The target is the tRNA threonylcarbamoyladenosine biosynthesis protein TsaE.

Target sequence: MKIYTYSEEETKILGKIIGEFIKSEGIKVVALYGEMGAGKTVLTKGIASAFGIDEKNIASSSFVIISHYPEHNFYHIDLYRIENITKEDMDLWDYFESGVCVIEWAEKLSELPEKTLKITIDLASENSRIFNLEF

Starting antibody Fv, with heavy (HC) and light (LC) chains each numbered sequentially: VH: QVQLVQSGAEVKKPGASVKVSCKASGYTFTGSSMNWMRQAPGQGLEWMGWIDNHTNIKKYADKFQGRVTFTLDTSISTAYMELSRLRSDDTAVYYCARDDFLLEVIDYWGQGTLVTVSS VL: DVVMTQSPLSLPVTLGQPASISCRSSQSVVDKNGNTDLHWYLQKPGQSPQLLIYKVSNRFSGVPDRFSGSGSGTDFTLKISRVEAEDVGVYYCMQTGQSEYTFGQGTKLEIK

Predicted starting complex, target first:
Amino acid sequence: MKIYTYSEEETKILGKIIGEFIKSEGIKVVALYGEMGAGKTVLTKGIASAFGIDEKNIASSSFVIISHYPEHNFYHIDLYRIENITKEDMDLWDYFESGVCVIEWAEKLSELPEKTLKITIDLASENSRIFNLEF
Amino acid sequence: QVQLVQSGAEVKKPGASVKVSCKASGYTFTGSSMNWMRQAPGQGLEWMGWIDNHTNIKKYADKFQGRVTFTLDTSISTAYMELSRLRSDDTAVYYCARDDFLLEVIDYWGQGTLVTVSS
Amino acid sequence: DVVMTQSPLSLPVTLGQPASISCRSSQSVVDKNGNTDLHWYLQKPGQSPQLLIYKVSNRFSGVPDRFSGSGSGTDFTLKISRVEAEDVGVYYCMQTGQSEYTFGQGTKLEIK
Repeated sequence: MKIYTYSEEETKILGKIIGEFIKSEGIKVVALYGEMGAGKTVLTKGIASAFGIDEKNIASSSFVIISHYPEHNFYHIDLYRIENITKEDMDLWDYFESGVCVIEWAEKLSELPEKTLKITIDLASENSRIFNLEF
Repeated sequence: QVQLVQSGAEVKKPGASVKVSCKASGYTFTGSSMNWMRQAPGQGLEWMGWIDNHTNIKKYADKFQGRVTFTLDTSISTAYMELSRLRSDDTAVYYCARDDFLLEVIDYWGQGTLVTVSS
Repeated sequence: DVVMTQSPLSLPVTLGQPASISCRSSQSVVDKNGNTDLHWYLQKPGQSPQLLIYKVSNRFSGVPDRFSGSGSGTDFTLKISRVEAEDVGVYYCMQTGQSEYTFGQGTKLEIK
């Protein structure tokens, strides 16, 4: 399923819709794919907002790998600084089982749970994005 | 105030292993990563990898993959680097150095640990 | 891997005169946030390296203002406006913009 947005505000709104969807369907893992600057963090802020998390609390630091939001049992995972990670190299599966995980730079992972929402983000133009959702 | 204190010098034979400790103080240990570097006598600096003190996630430099292991004891704010199957060209001073998640840079270094590998 | 190339490798300088060290990366060292992750360290004789400049041009706490960094793209420069005796040592550039961190070869600064 392909969805288009034409601003950051639209991408945040899409993120919130996705967040409500994953809550209602019991989906715990969202894997984000896309180039630098594609809007992965903007979408993550939208998804997190569906869980009552203020967008300013979603960091874009290149050094922070895992952020936990314990009131909502929500995890923001950013694999930017990591390369070629296998299931054996990380205890990510413990996180997948304990809460909702939104993973930026998911192409760094060799394996994901069966019930993972995959979202590929491409640039359509300077101000527009294409979101390809696969479940 | 930030201080990284490393274990003392070691002499090892080829084929052995060495484990260097790095005790941190003066900051929140789990708010940083620990990097490991080495410097052979008269040579430049070489990065060996990092460990995230919060998540225990590791990145080893390709050259050391399969020979180096990073571990933590967060109860005593200490990082460890173990290098196995030592050879004479592993003779170097080994450094720990923290990176701070706020500045996103390696800012403070330990005093260094000389490891000598000789037959 | 990103190759960091420093020039010169040996830099004799008269006290009070300016010094300049060049560093070139073989690839971009820009991170996901648009920061250029190029840093400068000084290793004084018998000491551990110490941070001077981070992310191209930011002076670390306690570093004298005679030290400055600049650059764009893949070409970077460390400048010392007036060399003092305490500035003797080996200067390294380092990149952390790629997953495999790399250092330049080092530039040995000496007073002639």

All structures and binding effects here are model predictions, and experiments might show something different.

## Step 1: LC N33Q

LC N33, in CDR-L1, hydrogen-bonds to the backbone of target S60, and the swap lengthens its side chain by one methylene. On this prediction, N33Q would make binding weaker, so the starting design remains the parent, the best design so far on which each swap is made.

The variant has no reliable pose to inspect. A backbone partner has little freedom to move, so the longer amide may overshoot it.

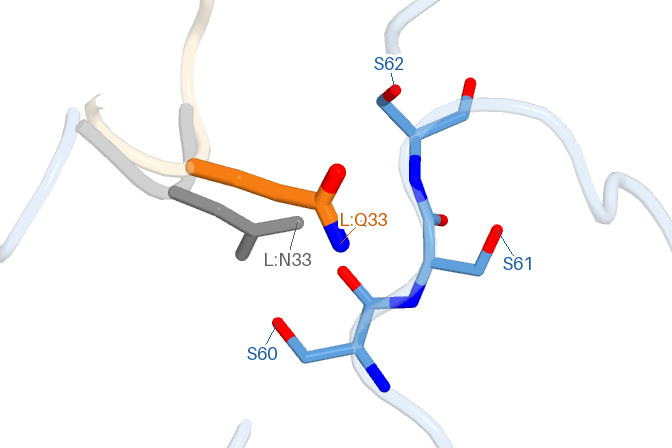
LC N33Q laid onto the parent's pose near target S60, S61 and S62, with the old side chain gray, the new one orange and target residues blue. These views use one predicted model apiece and draw its polar contacts as dashes; the discussion ignores those that don't recur across predictions.

## Step 2: HC E104L

HC E104, in CDR-H3, hydrogen-bonds to target S61 and the S62 backbone while resting against F63. The binder bearing E104L is predicted to stick to the target worse than the parent.

Its placement is uncertain, but leucine's side chain can make neither hydrogen bond. This serine-rich target loop probably needs a polar partner here.

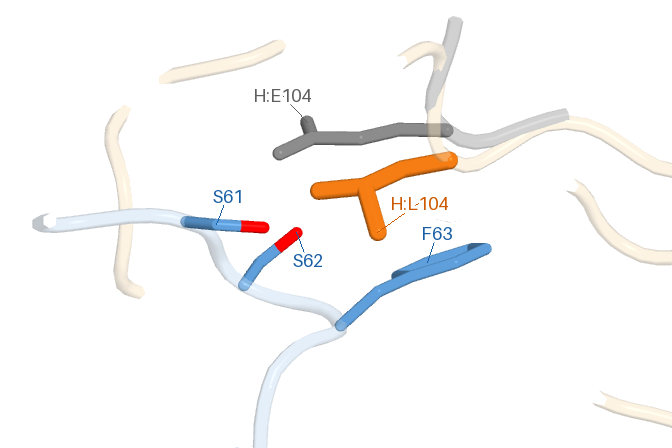
HC E104L laid onto the parent's pose, beside target S61, S62 and F63.

## Step 3: HC D99R

HC D99, also in CDR-H3, touches target F63 and forms a salt bridge with target R81. Against the parent, the D99R variant loses on predicted affinity.

No dependable structure emerges. A reasonable inference is that a long, positive side chain repels R81, crowds the space beside F63, or both.

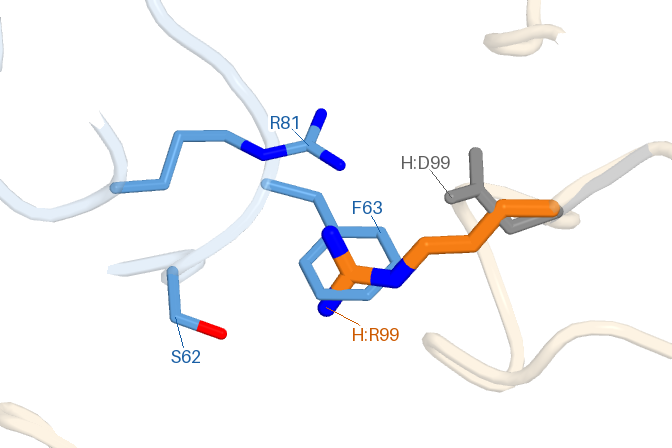
HC D99R laid onto the parent's pose, with target S62, F63 and R81.

## Step 4: HC I57V

HC I57, in CDR-H2, lies against a hydrophobic patch formed by target I65, I82 and M90. When it comes to I57V, modelled binding gets worse.

The new contacts cannot be assigned with confidence. Valine keeps the branched shape but has one carbon fewer, so it may cover the patch less fully.

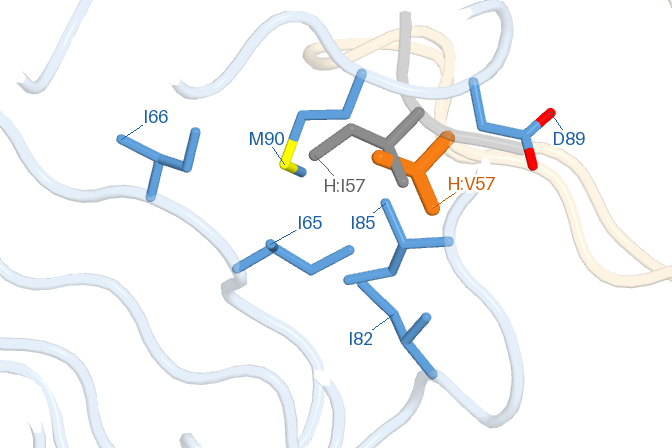
HC I57V among target residues including I65, I82 and M90.

## Step 5: LC D37M

LC D37, in CDR-L1, has no consistent contact with the target. The D37M form is predicted to perform better than the parent, and it becomes the new parent.

M37 reaches target F63, a ring already contacted by CDR-H3. The likely benefit is extra packing around that ring, perhaps along with the removal of a charge that is costly to shield from water.

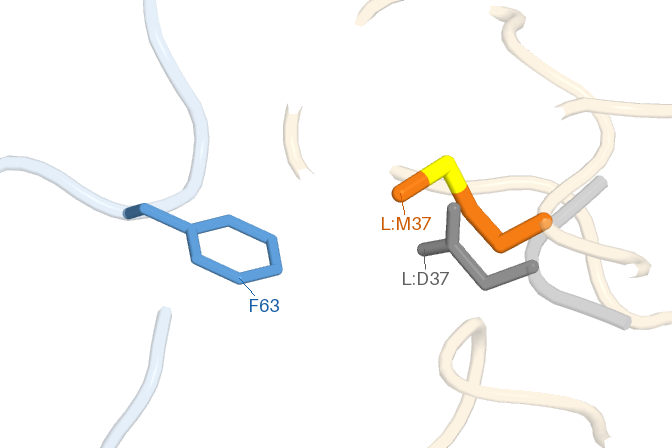
LC D37M beside target F63.

## Step 6: LC V30L and LC Y101L

In this parent, LC V30 in CDR-L1 only grazes target M36 and Y80, and LC Y101 in CDR-L3 only grazes target F63 and R81. Relative to the parent, V30L with Y101L seems to strongly disfavor complex formation in the model, and both are dropped.

The pose is unresolved, and such light contacts do not explain so large a loss. Either residue might support the shape of the binder's loops, but their effects cannot be separated.

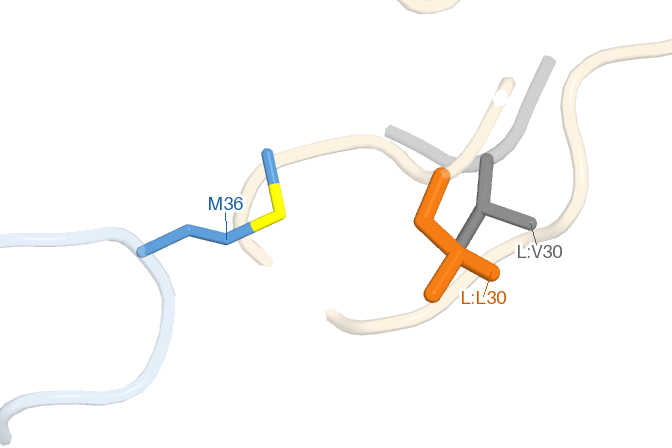
LC V30L near target M36.

## Step 7: LC K32Y and LC N33D

LC K32 lies against target M36, S62 and Y80, forms a salt bridge with D78 and hydrogen-bonds to the S60 backbone, while its own backbone bonds to Y80. LC N33 also bonds to the S60 backbone. On this prediction, K32Y with N33D would make binding much weaker.

The variant cannot be placed reliably. Together the swaps remove a positive charge and add a negative one, which plausibly suits the neighborhood of target D78 poorly, though neither can be blamed alone.

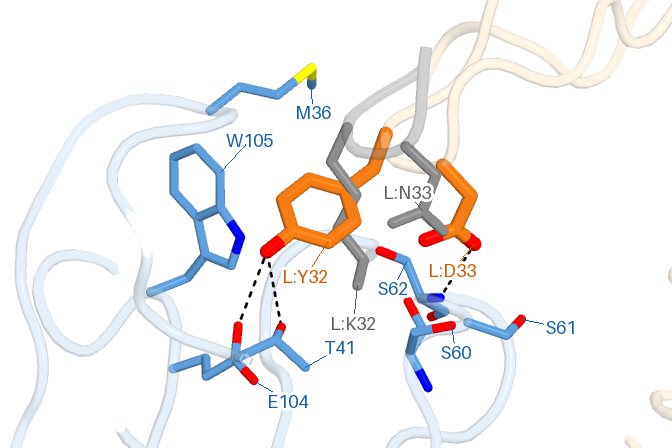
LC K32Y and N33D with target residues including M36, S60, S62 and W105.

## Step 8: HC W50A

HC W50, in CDR-H2, presses against target I65 and R81. The binder bearing W50A is expected to hold the target far less well than the parent.

There is no trustworthy pose, but reducing an indole to a methyl group removes a broad packing surface. That probably leaves a gap at the interface and may also loosen nearby binder side chains.

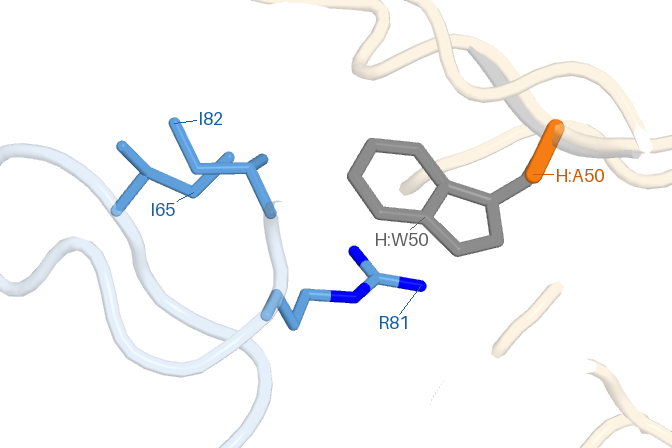
HC W50A laid onto the parent's pose, with target I65, R81 and I82.

## Step 9: HC D99L

HC D99 still contacts target F63 and pairs with target R81. Against the parent, the D99L variant wins on predicted affinity and is carried forward.

L99 keeps the F63 contact and gives up the salt bridge. Target R81 also loses its contacts with HC S33 and W50 but gains a hydrogen bond to the LC T96 backbone. LC D31 now touches target S62, while HC I57 leaves target I82. Taken with D99R, this suggests that a nonpolar side chain suits the space beside F63 better than either charge. A salt bridge does not always repay the cost of stripping water from its partners.

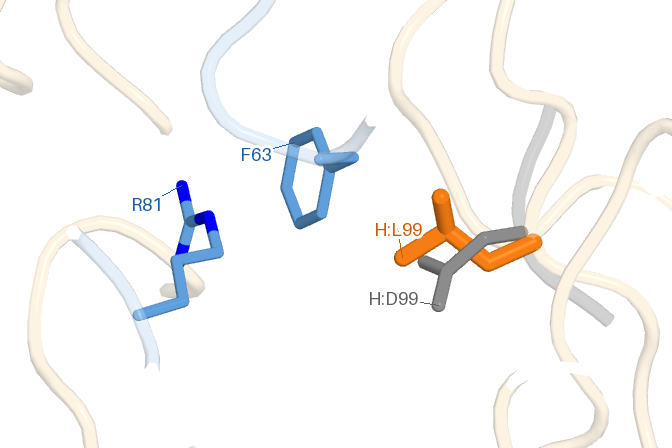
HC D99L with target F63 and R81.

## Step 10: LC K32N

LC K32 retains its network with target M36, S60, S62, D78 and Y80. With K32N, computed binding to the target gets worse.

N32 still touches M36 and Y80, but the D78 salt bridge and both hydrogen bonds disappear. HC E104 and LC D31 also lose their bonds to target S62. Lysine's reach and charge likely help hold this whole region together.

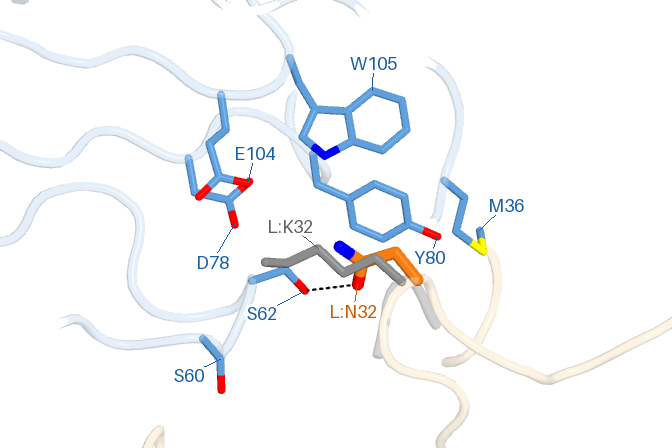
LC K32N with target residues including M36, S60, D78 and Y80.

## Step 11: LC D31N

LC D31 hydrogen-bonds to target S62 and sits against S62 and Y80. The D31N form is predicted to perform far worse than the parent.

N31 keeps the S62 contacts and loses Y80, while LC K32 and HC H54 actually gain contacts, so the contacts alone do not explain the drop. Because asparagine is nearly the same shape as aspartate, the lost negative charge is the likeliest cause, perhaps through attraction to nearby target R81.

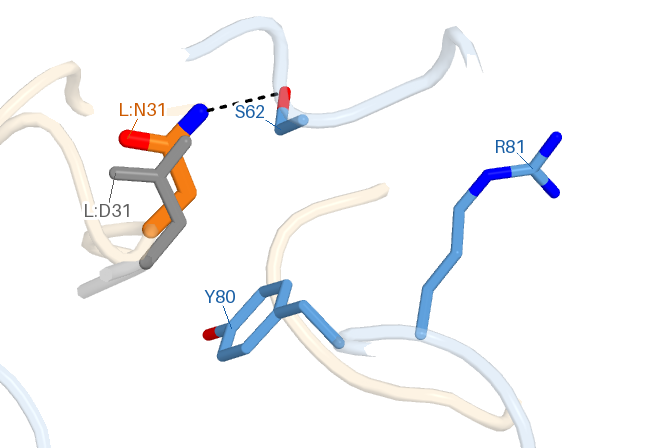
LC D31N with target S62, Y80 and R81.

## Step 12: LC D31F

The same aspartate, with its contacts to target S62 and Y80, now gives way to an aromatic ring. Relative to the parent, D31F is predicted to strongly disfavor complex formation.

F31 touches target S62, F63, Y80 and R81, but its ring cannot keep the hydrogen bond, and HC E104 loses its bonds to target S61 and S62. Both replacements for D31 remove the charge, and broader packing apparently does not compensate.

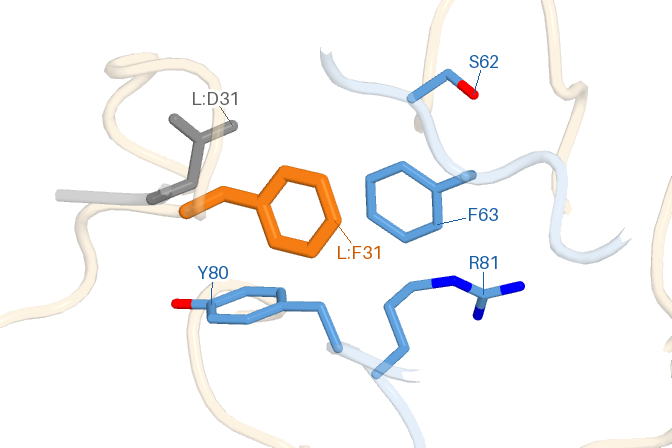
LC D31F with target S62, F63, Y80 and R81.

## Step 13: LC Q98E

LC Q98, in CDR-L3, makes only glancing contact with target R81. On this prediction, Q98E would leave binding about the same, and the parent is kept.

E98 is just as marginal. An opposite charge near R81 seems to add little from this position, where no salt bridge forms.

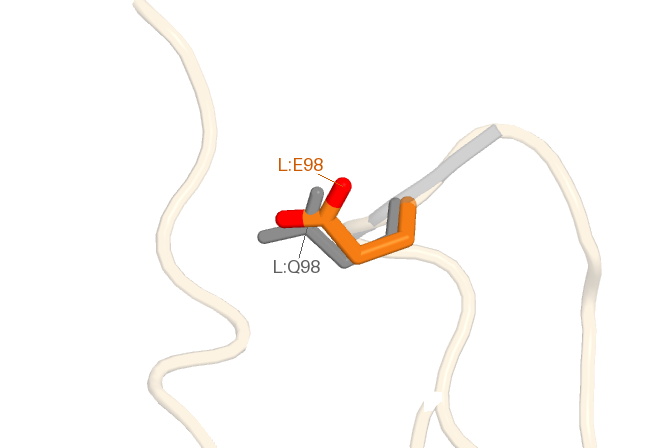
LC Q98E, with no target residue close enough to be drawn.

## Step 14: HC I57F and LC N33S

HC I57 now contacts just I65 on the target, and LC N33 bonds to the target S60 backbone. The binder bearing I57F and N33S is predicted to stick less well than the parent.

F57 spreads over target I65, I82, D89 and L92, and S33 keeps the backbone bond. Salt bridges appear from LC D31 to target R81 and from LC K32 to target E104, but target S62 loses its hydrogen bonds to LC D31 and HC E104. Those losses may outweigh the gains, although which swap is responsible is unknown.

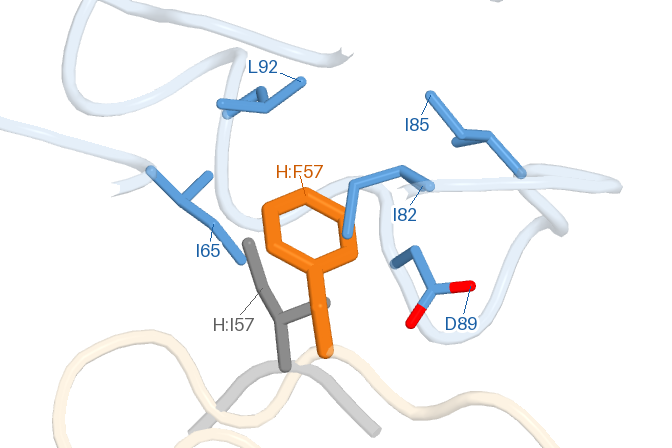
HC I57F with target residues including I65, I82, D89 and L92.

## Step 15: HC H54N and LC Y101F

HC H54, in CDR-H2, hydrogen-bonds to the backbone of target I66, a strand residue, while LC Y101 brushes target F63 and R81. Against the parent, the variant with H54N and Y101F wins on computed affinity, and both swaps are carried forward.

Each new residue keeps its predecessor's contacts, and the backbone of HC F101, in CDR-H3, gains a hydrogen bond to target S61. Slightly smaller side chains may let the interface settle more closely, but neither swap can take the credit alone.

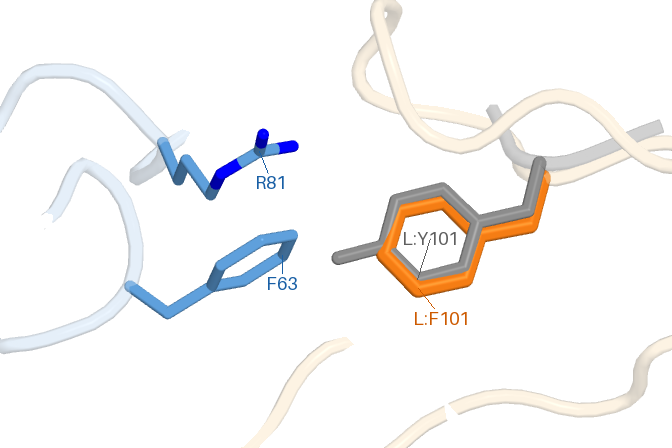
LC Y101F with target F63 and R81.

## Step 16: HC T55V and LC N33L

HC T55, in CDR-H2, rests on target I66, and LC N33 still bonds to the target S60 backbone. When it comes to T55V with N33L, predicted binding gets worse.

V55 stays on I66, while L33 lies against target S60 and S61 without the hydrogen bond. LC K32 gains a bond to the S61 backbone, but HC F101 loses its bond to S61. A poorer polar match to the serine loop is plausible, though T55V may contribute.

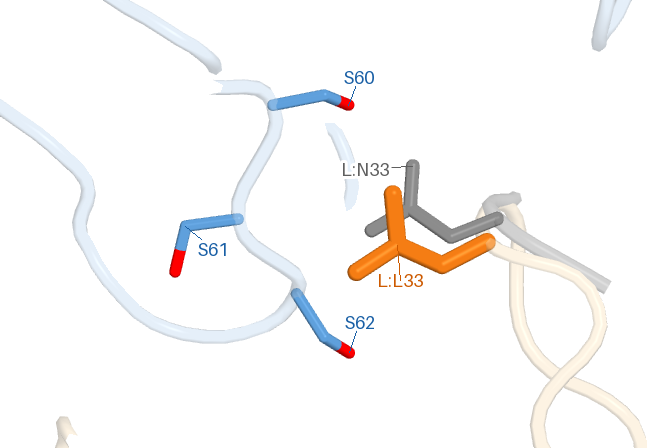
LC N33L with target S60, S61 and S62.

## Step 17: LC M37H

LC M37 lies against target F63. In the model, the M37H form performs about on a par with the parent, so methionine stays.

H37 also contacts F63. This suggests that the position needs a largely uncharged side chain able to reach the ring, with some freedom in shape.

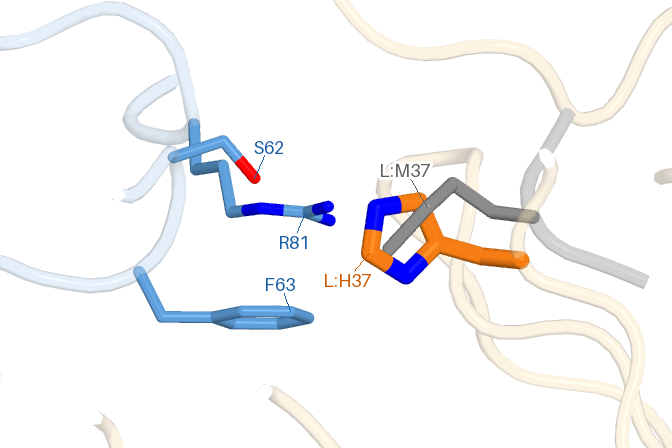
LC M37H with target S62, F63 and R81.

## What the predictions favor

The best design carries HC H54N, HC D99L, LC D37M and LC Y101F. Its interface is modelled with confidence, and it is predicted to bind far better than the start.

Its sequence: VH: QVQLVQSGAEVKKPGASVKVSCKASGYTFTGSSMNWMRQAPGQGLEWMGWIDNNTNIKKYADKFQGRVTFTLDTSISTAYMELSRLRSDDTAVYYCARLDFLLEVIDYWGQGTLVTVSS VL: DVVMTQSPLSLPVTLGQPASISCRSSQSVVDKNGNTMLHWYLQKPGQSPQLLIYKVSNRFSGVPDRFSGSGSGTDFTLKISRVEAEDVGVYYCMQTGQSEFTFGQGTKLEIK

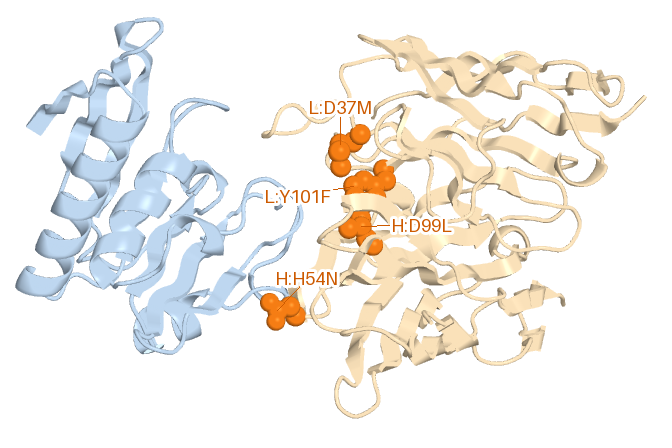
The whole final complex, with the target pale blue, the binder pale orange and side chains that differ from the start as orange spheres.

Around target F63, the predictions favor uncharged packing: leucine at HC 99 and methionine or histidine at LC 37, alongside HC F101. At target I65, they favor the large ring of HC W50 and isoleucine over valine at HC 57. HC N54, which bonds to the target I66 backbone, and LC F101 are supported only as a pair.

Along the target's S60 to S62 loop, they favor well-placed polar groups: an acid at LC 31, a lysine at LC 32 that reaches target D78, a short amide at LC 33 and a glutamate at HC 104. The changes to avoid are neutralizing those charges, putting a charge at HC 99, shrinking the hydrophobic side chains over target I65, and trading the serine loop's hydrogen bonds for more nonpolar contact.